# Side-chain preferences of a nanobody designed against an Aha1-like domain

The target is an Activator of Hsp90 ATPase homologue 1/2-like C-terminal domain-containing protein.

Target sequence: MKTTVQTLIDAPIAIVWQAWTTPSHICQWNFAADSWCCPAAEIDLREGGTFSYRMQARDGSMGFDFSGTFTNLIPGSALTFVMEDGREVQVILRQTKEGVLLEETFDNEDQHTAEQQRQGWQAILDNFKQHVESLRS

Starting nanobody, numbered sequentially along the chain: DVQLQESGGGLVQAGGSLRLSCAASGSTIRRYSVGWWRQAPGKEREFVARISSLFFFDLADSVKGRFTISIDSAENTLALQMNRLKPEDTAVYYCFASRSGDYWGQGTQVTVSS

Modelled complex:
Amino acid sequence: MKTTVQTLIDAPIAIVWQAWTTPSHICQWNFAADSWCCPAAEIDLREGGTFSYRMQARDGSMGFDFSGTFTNLIPGSALTFVMEDGREVQVILRQTKEGVLLEETFDNEDQHTAEQQRQGWQAILDNFKQHVESLRS
Amino acid sequence: DVQLQESGGGLVQAGGSLRLSCAASGSTIRRYSVGWWRQAPGKEREFVARISSLFFFDLADSVKGRFTISIDSAENTLALQMNRLKPEDTAVYYCFASRSGDYWGQGTQVTVSS
Repeated sequence: MKTTVQTLIDAPIAIVWQAWTTPSHICQWNFAADSWCCPAAEIDLREGGTFSYRMQARDGSMGFDFSGTFTNLIPGSALTFVMEDGREVQVILRQTKEGVLLEETFDNEDQHTAEQQRQGWQAILDNFKQHVESLRS
Repeated sequence: DVQLQESGGGLVQAGGSLRLSCAASGSTIRRYSVGWWRQAPGKEREFVARISSLFFFDLADSVKGRFTISIDSAENTLALQMNRLKPEDTAVYYCFASRSGDYWGQGTQVTVSS
């Protein structure tokens, strides 16, 4: 079963792609709440390449790696990866009249409700939008 | 199926620190809800910390601010960093993983002297 989250970003599509795929940008947006941070990110952006983003609570209480392997890439436009638990994620950027639509579709995990999962993934996308749009001002 | 092996327990003075490690084999630790439980002499096993998935994690109130739970995916390990230890933290600490069934390590003794 799959869930899709999305956000509409007022920025050029090349900038959206750069912010999604560049470690220094990833560290600024890849967390669901202000109580969390992403202090390190590594990415080998190619089919068969891997990524690893360090996720940490700011108070130091928790940490883990969010990591996976890219299985498909359309540079500037789309990527697909498989997380270490075997779940697939697809990210697609589409240019629209209102901005760049980013859609992120992920396989659900079975230990939490779809809505619980959607809220977490959407929160990171909301953070991403805010980060990218701040680059324009 | 996953097999879990704890290490890093020992004797430490109050105010000290220990780092527990749990090595997972047979499966990738990230496929499971993972955590730490502890059992003091004469008491029931109690929850310490958990990472259930990408966005779902908990700490027991008694250890907030003192204990840190983390996963190292490259090493396939779960860690518990324990700081500012108190005699009340004395217990056997168990690594725990859950998905369709429950899997427990054999435990590691932590003893905090006053």

All structures here are models, and every effect on binding is predicted from them rather than measured.

## 1. Arg31→Leu and Ser53→Lys

The mutant carrying Arg31→Leu in CDR1 and Ser53→Lys in CDR2 underperforms the starting design in silico. Before mutation, Arg31 lies against the target's Asp85 and hydrogen-bonds to its backbone, while Ser53 hydrogen-bonds to the target's Glu109. The mutant cannot be placed reliably on the target, so its contacts are unknown. Leucine may be a poor neighbor for an acidic loop, or lysine may be too long for position 53 despite its complementary charge. The starting nanobody remains the working design.

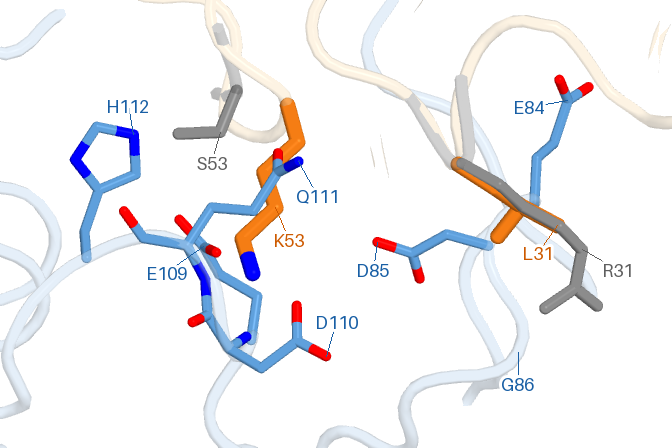
Ser53→Lys and Arg31→Leu, laid onto the earlier design's pose near the target's Asp85 and Glu109, with old side chains gray, new ones orange and target residues blue. Throughout, dashed lines are the polar contacts of just the one model drawn; a bond that most other predictions lack is treated as absent in the text.

## 2. Arg31→Lys and Ser100→Arg

Arg31→Lys, together with Ser100→Arg in CDR3, is computed to be favorable. Lys31 still rests on the target's Asp85 and retains the positive charge, although the backbone hydrogen bond is lost. Neither serine nor arginine at position 100 makes a consistent contact in these models. The contacts therefore do not explain the gain, though added positive charge could suit this acidic surface. Both mutations enter the working design.

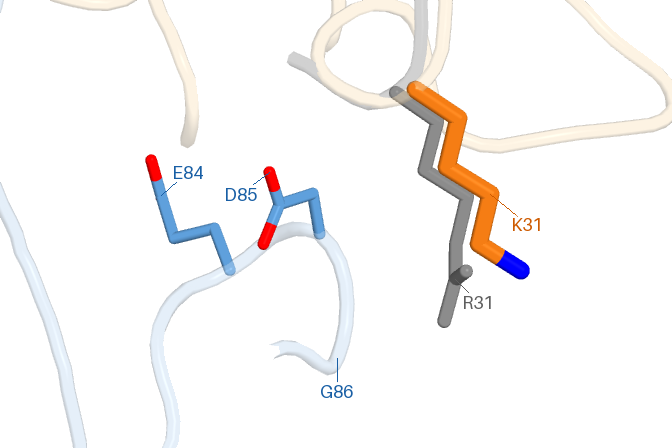
Arg31→Lys beside the target's Glu84, Asp85 and Gly86.

## 3. Phe56→Thr

With Phe56→Thr in CDR2, the nanobody underperforms the working design by a wide margin in silico. Phe56 lies across the target's His112 and the helical residues Gln116 and Gln117, whereas the threonine mutant has no dependable binding mode. A flat ring can cover histidine and glutamine side chains, and short, branched threonine probably cannot reach across the same surface. Phe56 is retained.

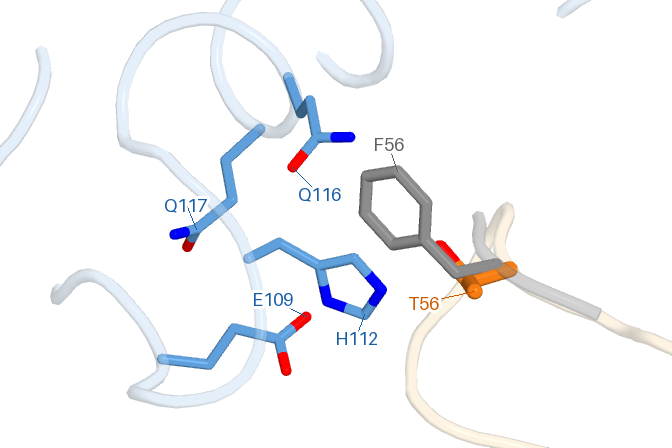
Phe56→Thr near the target's His112, Gln116 and Gln117.

## 4. Phe55→Gly and Ser98→Arg

Combining Phe55→Gly in CDR2 with Ser98→Arg in CDR3 is computed to be strongly unfavorable. Phe55 occupies a hydrophobic patch formed by the target's Ala32 and its helical Gly120, Trp121 and Ile124. The backbone of Ser98 hydrogen-bonds to the target's Gln111. No trustworthy complex emerges for the mutant. Removing the ring would leave the patch empty and loosen the loop, making Gly55 the likelier cause, although this pairing cannot establish it. Neither mutation is kept.

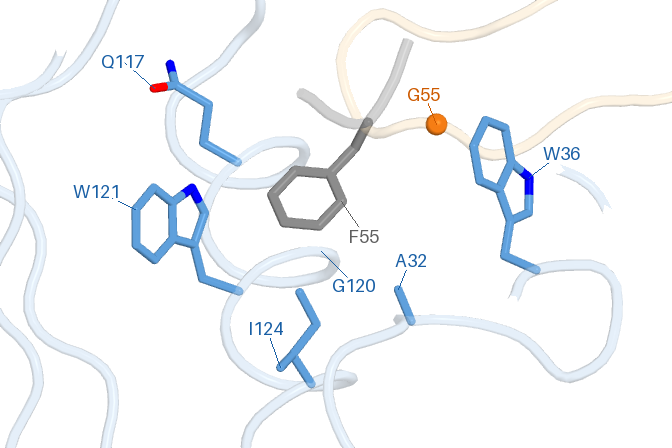
Phe55→Gly among the target's Ala32, Gly120, Trp121 and Ile124.

## 5. Ser33→Thr and Phe57→Val

Ser33→Thr in CDR1 and Phe57→Val in CDR2 yield a mutant that greatly underperforms in silico. In the working design, Ser33 only grazes the target's Gln111, while Phe57 nestles against its Trp36 and Met62. The mutant's placement is uncertain. Valine is hydrophobic but lacks the reach and flat face of a ring, which plausibly matters more than the methyl group added at position 33. The working design is unchanged.

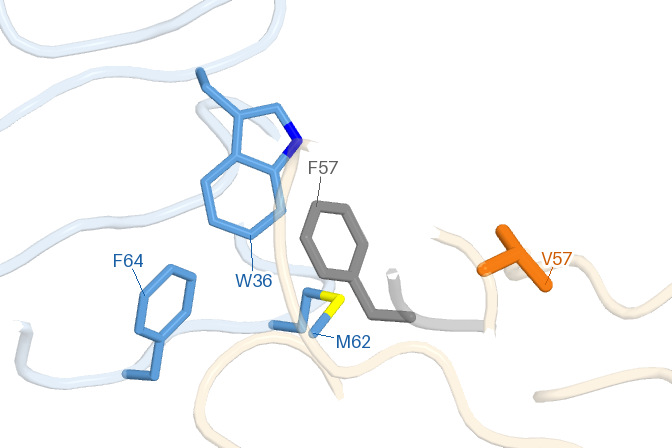
Phe57→Val near the target's Trp36, Met62 and Phe64.

## 6. Phe56→Asn and Arg99→Tyr

The pair Phe56→Asn and Arg99→Tyr is computed to be highly unfavorable. It removes both the CDR2 ring covering the target's His112, Gln116 and Gln117 and the CDR3 charge that forms a salt bridge with its Asp110. The model finds no convincing arrangement of the new complex. Asparagine, like threonine, may be too small and polar to replace Phe56, but the contribution of Tyr99 cannot be separated. Both mutations are discarded.

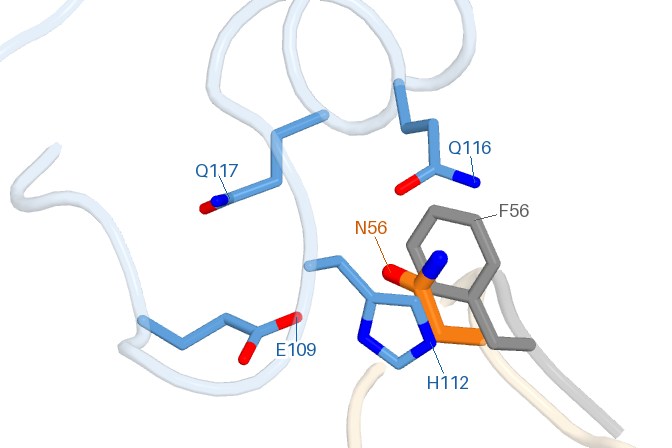
Phe56→Asn beside the target's His112, Gln116 and Gln117.

## 7. Phe55→Gln and Phe57→Leu

A large deficit in silico accompanies Phe55→Gln and Phe57→Leu, as this CDR2 mutant underperforms the working design. The original rings contact the target's patch around Trp121 and its Trp36–Met62 surface, respectively; their replacements cannot be located with confidence. Glutamine would bring a polar amide into nonpolar surroundings, and leucine offers no aromatic face to tryptophan. Either could account for the result, and both phenylalanines stay.

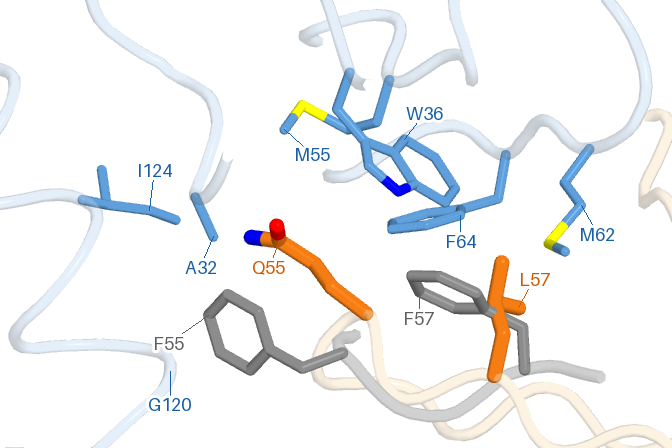
Phe55→Gln and Phe57→Leu with the target's Ala32, Trp36, Met62 and Ile124.

## 8. Leu54→Gly and Phe56→Tyr

Leu54→Gly with Phe56→Tyr, both in CDR2, is also computed to be strongly unfavorable. Leu54 fits against the target's aromatic Phe64, Phe66 and Trp121, while Phe56 covers His112 and the nearby glutamines. The mutant lacks a well-defined position on the target. Glycine would presumably leave a gap in the aromatic cluster, so the result does not show whether position 56 alone could accept a hydroxyl. The working design stands.

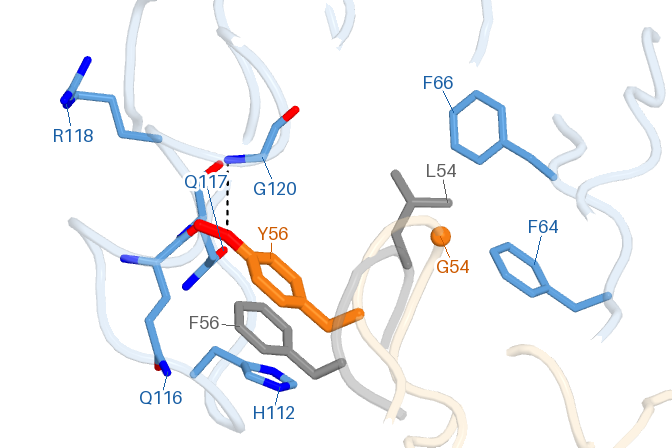
Phe56→Tyr and Leu54→Gly near the target's Phe64, Phe66, His112 and Gln116.

## 9. Tyr32→Leu and Ile51→Ser

The mutant with Tyr32→Leu in CDR1 and Ile51→Ser in CDR2 underperforms severely in silico. Tyr32 has no persistent target contact, and Ile51 merely brushes the target's Gly63, yet the mutant no longer docks reliably. Direct contacts offer little explanation. One or both residues may instead support the shape of the binding loops. Neither mutation is adopted.

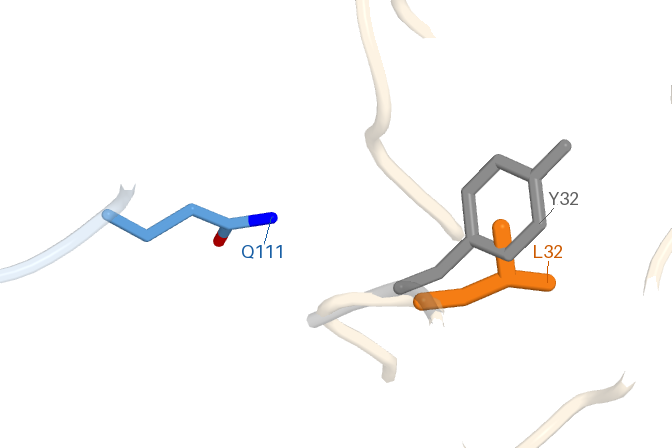
Tyr32→Leu, laid onto the earlier design's pose, with the target's Gln111.

## 10. Phe57→Arg

On its own, Phe57→Arg is computed to be very unfavorable. The packing of Phe57 against the target's Trp36 and Met62 gives way to an unresolved binding mode. Arginine can stack on tryptophan, but placing a flexible, charged chain on this nonpolar surface probably costs too much in lost hydration. Together with the valine and leucine mutants, this suggests a preference for an aromatic ring. The mutation is dropped.

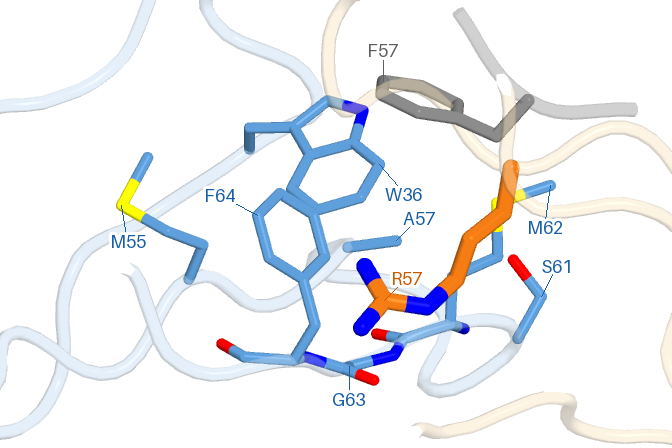
Phe57→Arg, laid onto the earlier design's pose, near the target's Trp36, Met62 and Phe64.

## 11. Leu54→Tyr

Leu54→Tyr leaves the nanobody underperforming heavily in silico. Leucine packs among the target's Phe64, Phe66 and Trp121, but no credible fit is found with tyrosine. The larger, rigid side chain may crowd these rings or bury its hydroxyl without a partner. Given the glycine mutant, the site seems to call for a hydrophobic residue of intermediate size. Leu54 remains.

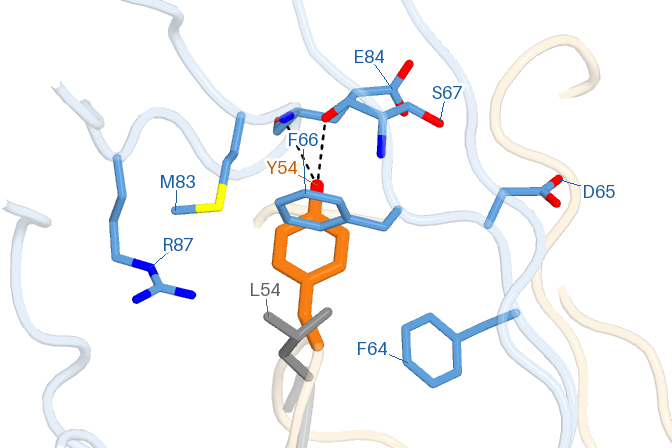
Leu54→Tyr near the target's Phe64, Phe66 and Met83.

## 12. Phe57→Tyr and Leu59→Ile

With Phe57→Tyr and Leu59→Ile in CDR2, the mutant outperforms the working design by a wide margin in silico. Tyr57 preserves the packing on the target's Trp36 and Met62 and adds a hydrogen bond to Trp36. Ile59 contacts Met62 as leucine does, and the nanobody's Ile51 now packs against the target's Phe64. Keeping the ring while adding a polar partner for tryptophan is a plausible source of the gain, although isoleucine may contribute too. Both mutations are carried forward.

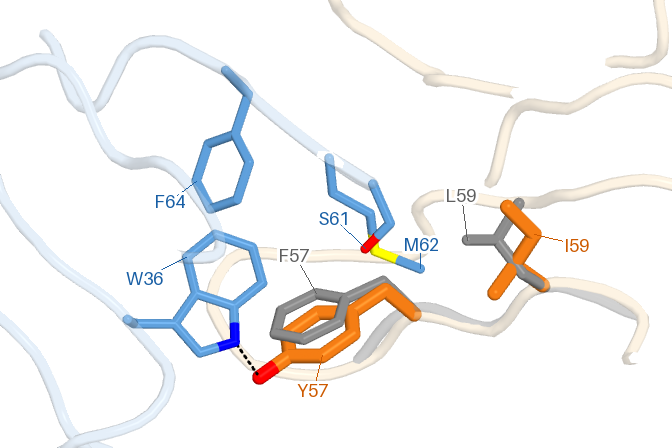
Phe57→Tyr and Leu59→Ile beside the target's Trp36, Met62 and Phe64.

## 13. Ser53→Gly

The single CDR2 mutation Ser53→Gly is computed to be favorable. Serine's hydrogen bond to the target's Glu109 disappears, and Gly53 makes only glancing contact with Glu109 and Phe64. However, the nanobody's neighboring Ser52 gains a hydrogen bond to the target's His112. Glycine may allow the loop to settle more comfortably, a reading consistent with the poorer mutant containing bulky Lys53. Gly53 joins the working design.

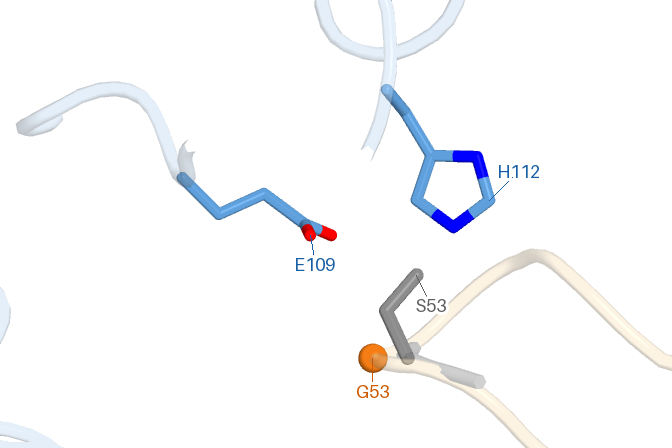
Ser53→Gly near the target's Glu109 and His112.

## 14. Ser52→Asn and Leu54→Phe

Ser52→Asn and Leu54→Phe together are computed to be strongly unfavorable. In the working design, Ser52 hydrogen-bonds to the target's His112 and Leu54 packs against its Phe66 and Trp121. The mutant's orientation is too uncertain to assign contacts. Phenylalanine may crowd the site, as suspected for tyrosine, which would implicate the ring rather than just the hydroxyl. Asparagine could also disturb the bond to His112. Both original residues are kept.

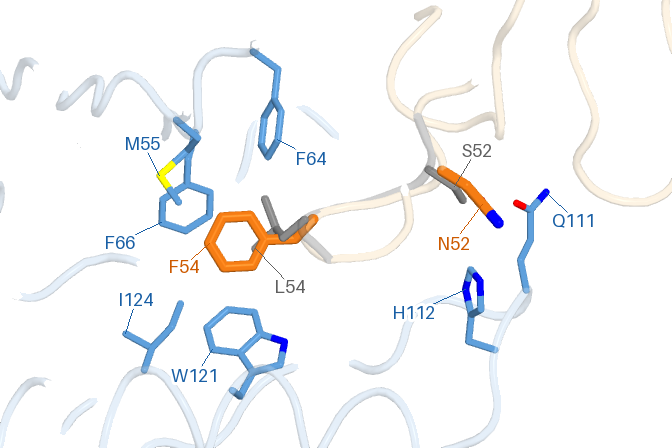
Leu54→Phe and Ser52→Asn near the target's Phe66, His112 and Trp121.

## 15. Ser98→Arg and Arg99→Glu

The CDR3 mutant with Ser98→Arg and Arg99→Glu performs about level with the working design in silico. Ser98 touches the target's Gln111 only lightly at this stage, whereas Arg98 hydrogen-bonds to it through the backbone. Glu99 loses arginine's salt bridge to the target's Asp110 and most of its contact with Gln111. The effects may cancel, or this region may contribute little. Tolerance of Arg98 here also supports Gly55 as the cause of the deficit in mutant 4. The working design is unchanged.

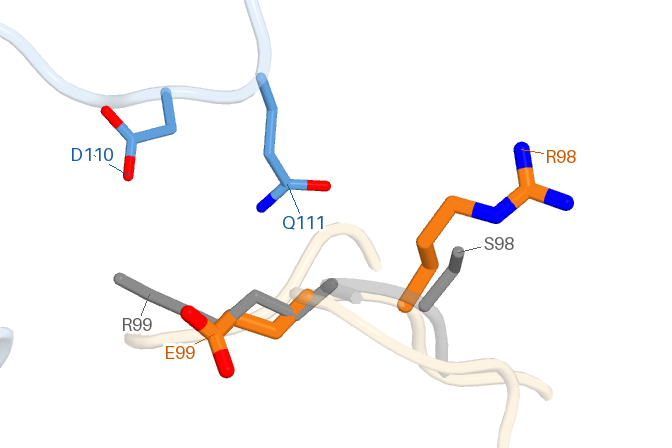
Arg99→Glu and Ser98→Arg beside the target's Asp110 and Gln111.

## The resulting design and the target's preferences

The best design is mutant 13, which carries Arg31→Lys, Ser53→Gly, Phe57→Tyr, Leu59→Ile and Ser100→Arg. It far outperforms the starting nanobody in silico, and its interface is predicted with confidence.

Final sequence: DVQLQESGGGLVQAGGSLRLSCAASGSTIRKYSVGWWRQAPGKEREFVARISGLFFYDIADSVKGRFTISIDSAENTLALQMNRLKPEDTAVYYCFASRRGDYWGQGTQVTVSS

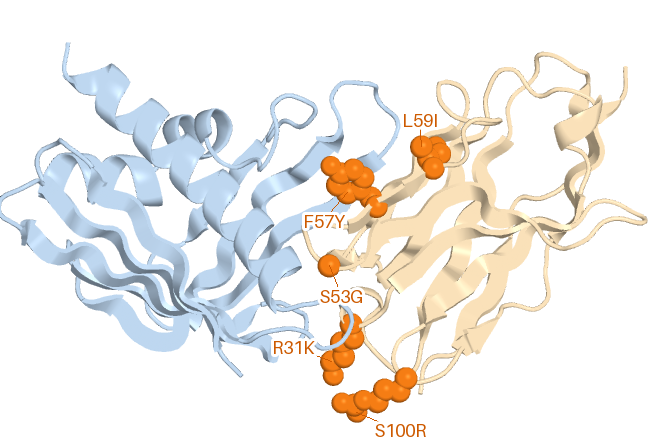
The whole final complex, with the target pale blue, the nanobody pale orange and side chains that differ from the start as orange spheres.

The predictions favor an interface centered on a hydrophobic CDR2. The preferred residues are a medium-sized aliphatic Leu54 against the target's Phe66 and Trp121, Phe55 on the patch around Gly120 and Ile124, and Phe56 over His112, Gln116 and Gln117. Position 57 appears to need an aromatic ring on the target's Trp36 and Met62. The best results come with hydrogen-bonding Tyr57 accompanied by Ile59, and with small residues, Ser52 and Gly53, leading into the hydrophobic stretch.

The nanobody's framework also contributes in the models, though no mutant tests it. Ile69 and Ile71 make backbone hydrogen bonds with the target's Ser61–Gly63 segment, flanked by bonds from Thr68 to the target's Gly60 and from Ser73 to its Asp65 and Glu84. At the periphery, basic residues meet the target's acidic loops: Lys31 rests on Asp85, and both Arg99 and Arg100 form salt bridges with Asp110 in the final model. The bridge from Arg99 appears dispensable, at least with Arg98 present.

The predictions argue against a ring or glycine at position 54, small or polar replacements for Phe55 and Phe56, and nonaromatic residues at position 57. They also favor leaving Tyr32 and Ile51 intact. Much of this evidence comes from paired mutations; the clearest individual changes to avoid are Leu54→Tyr, Phe56→Thr and Phe57→Arg.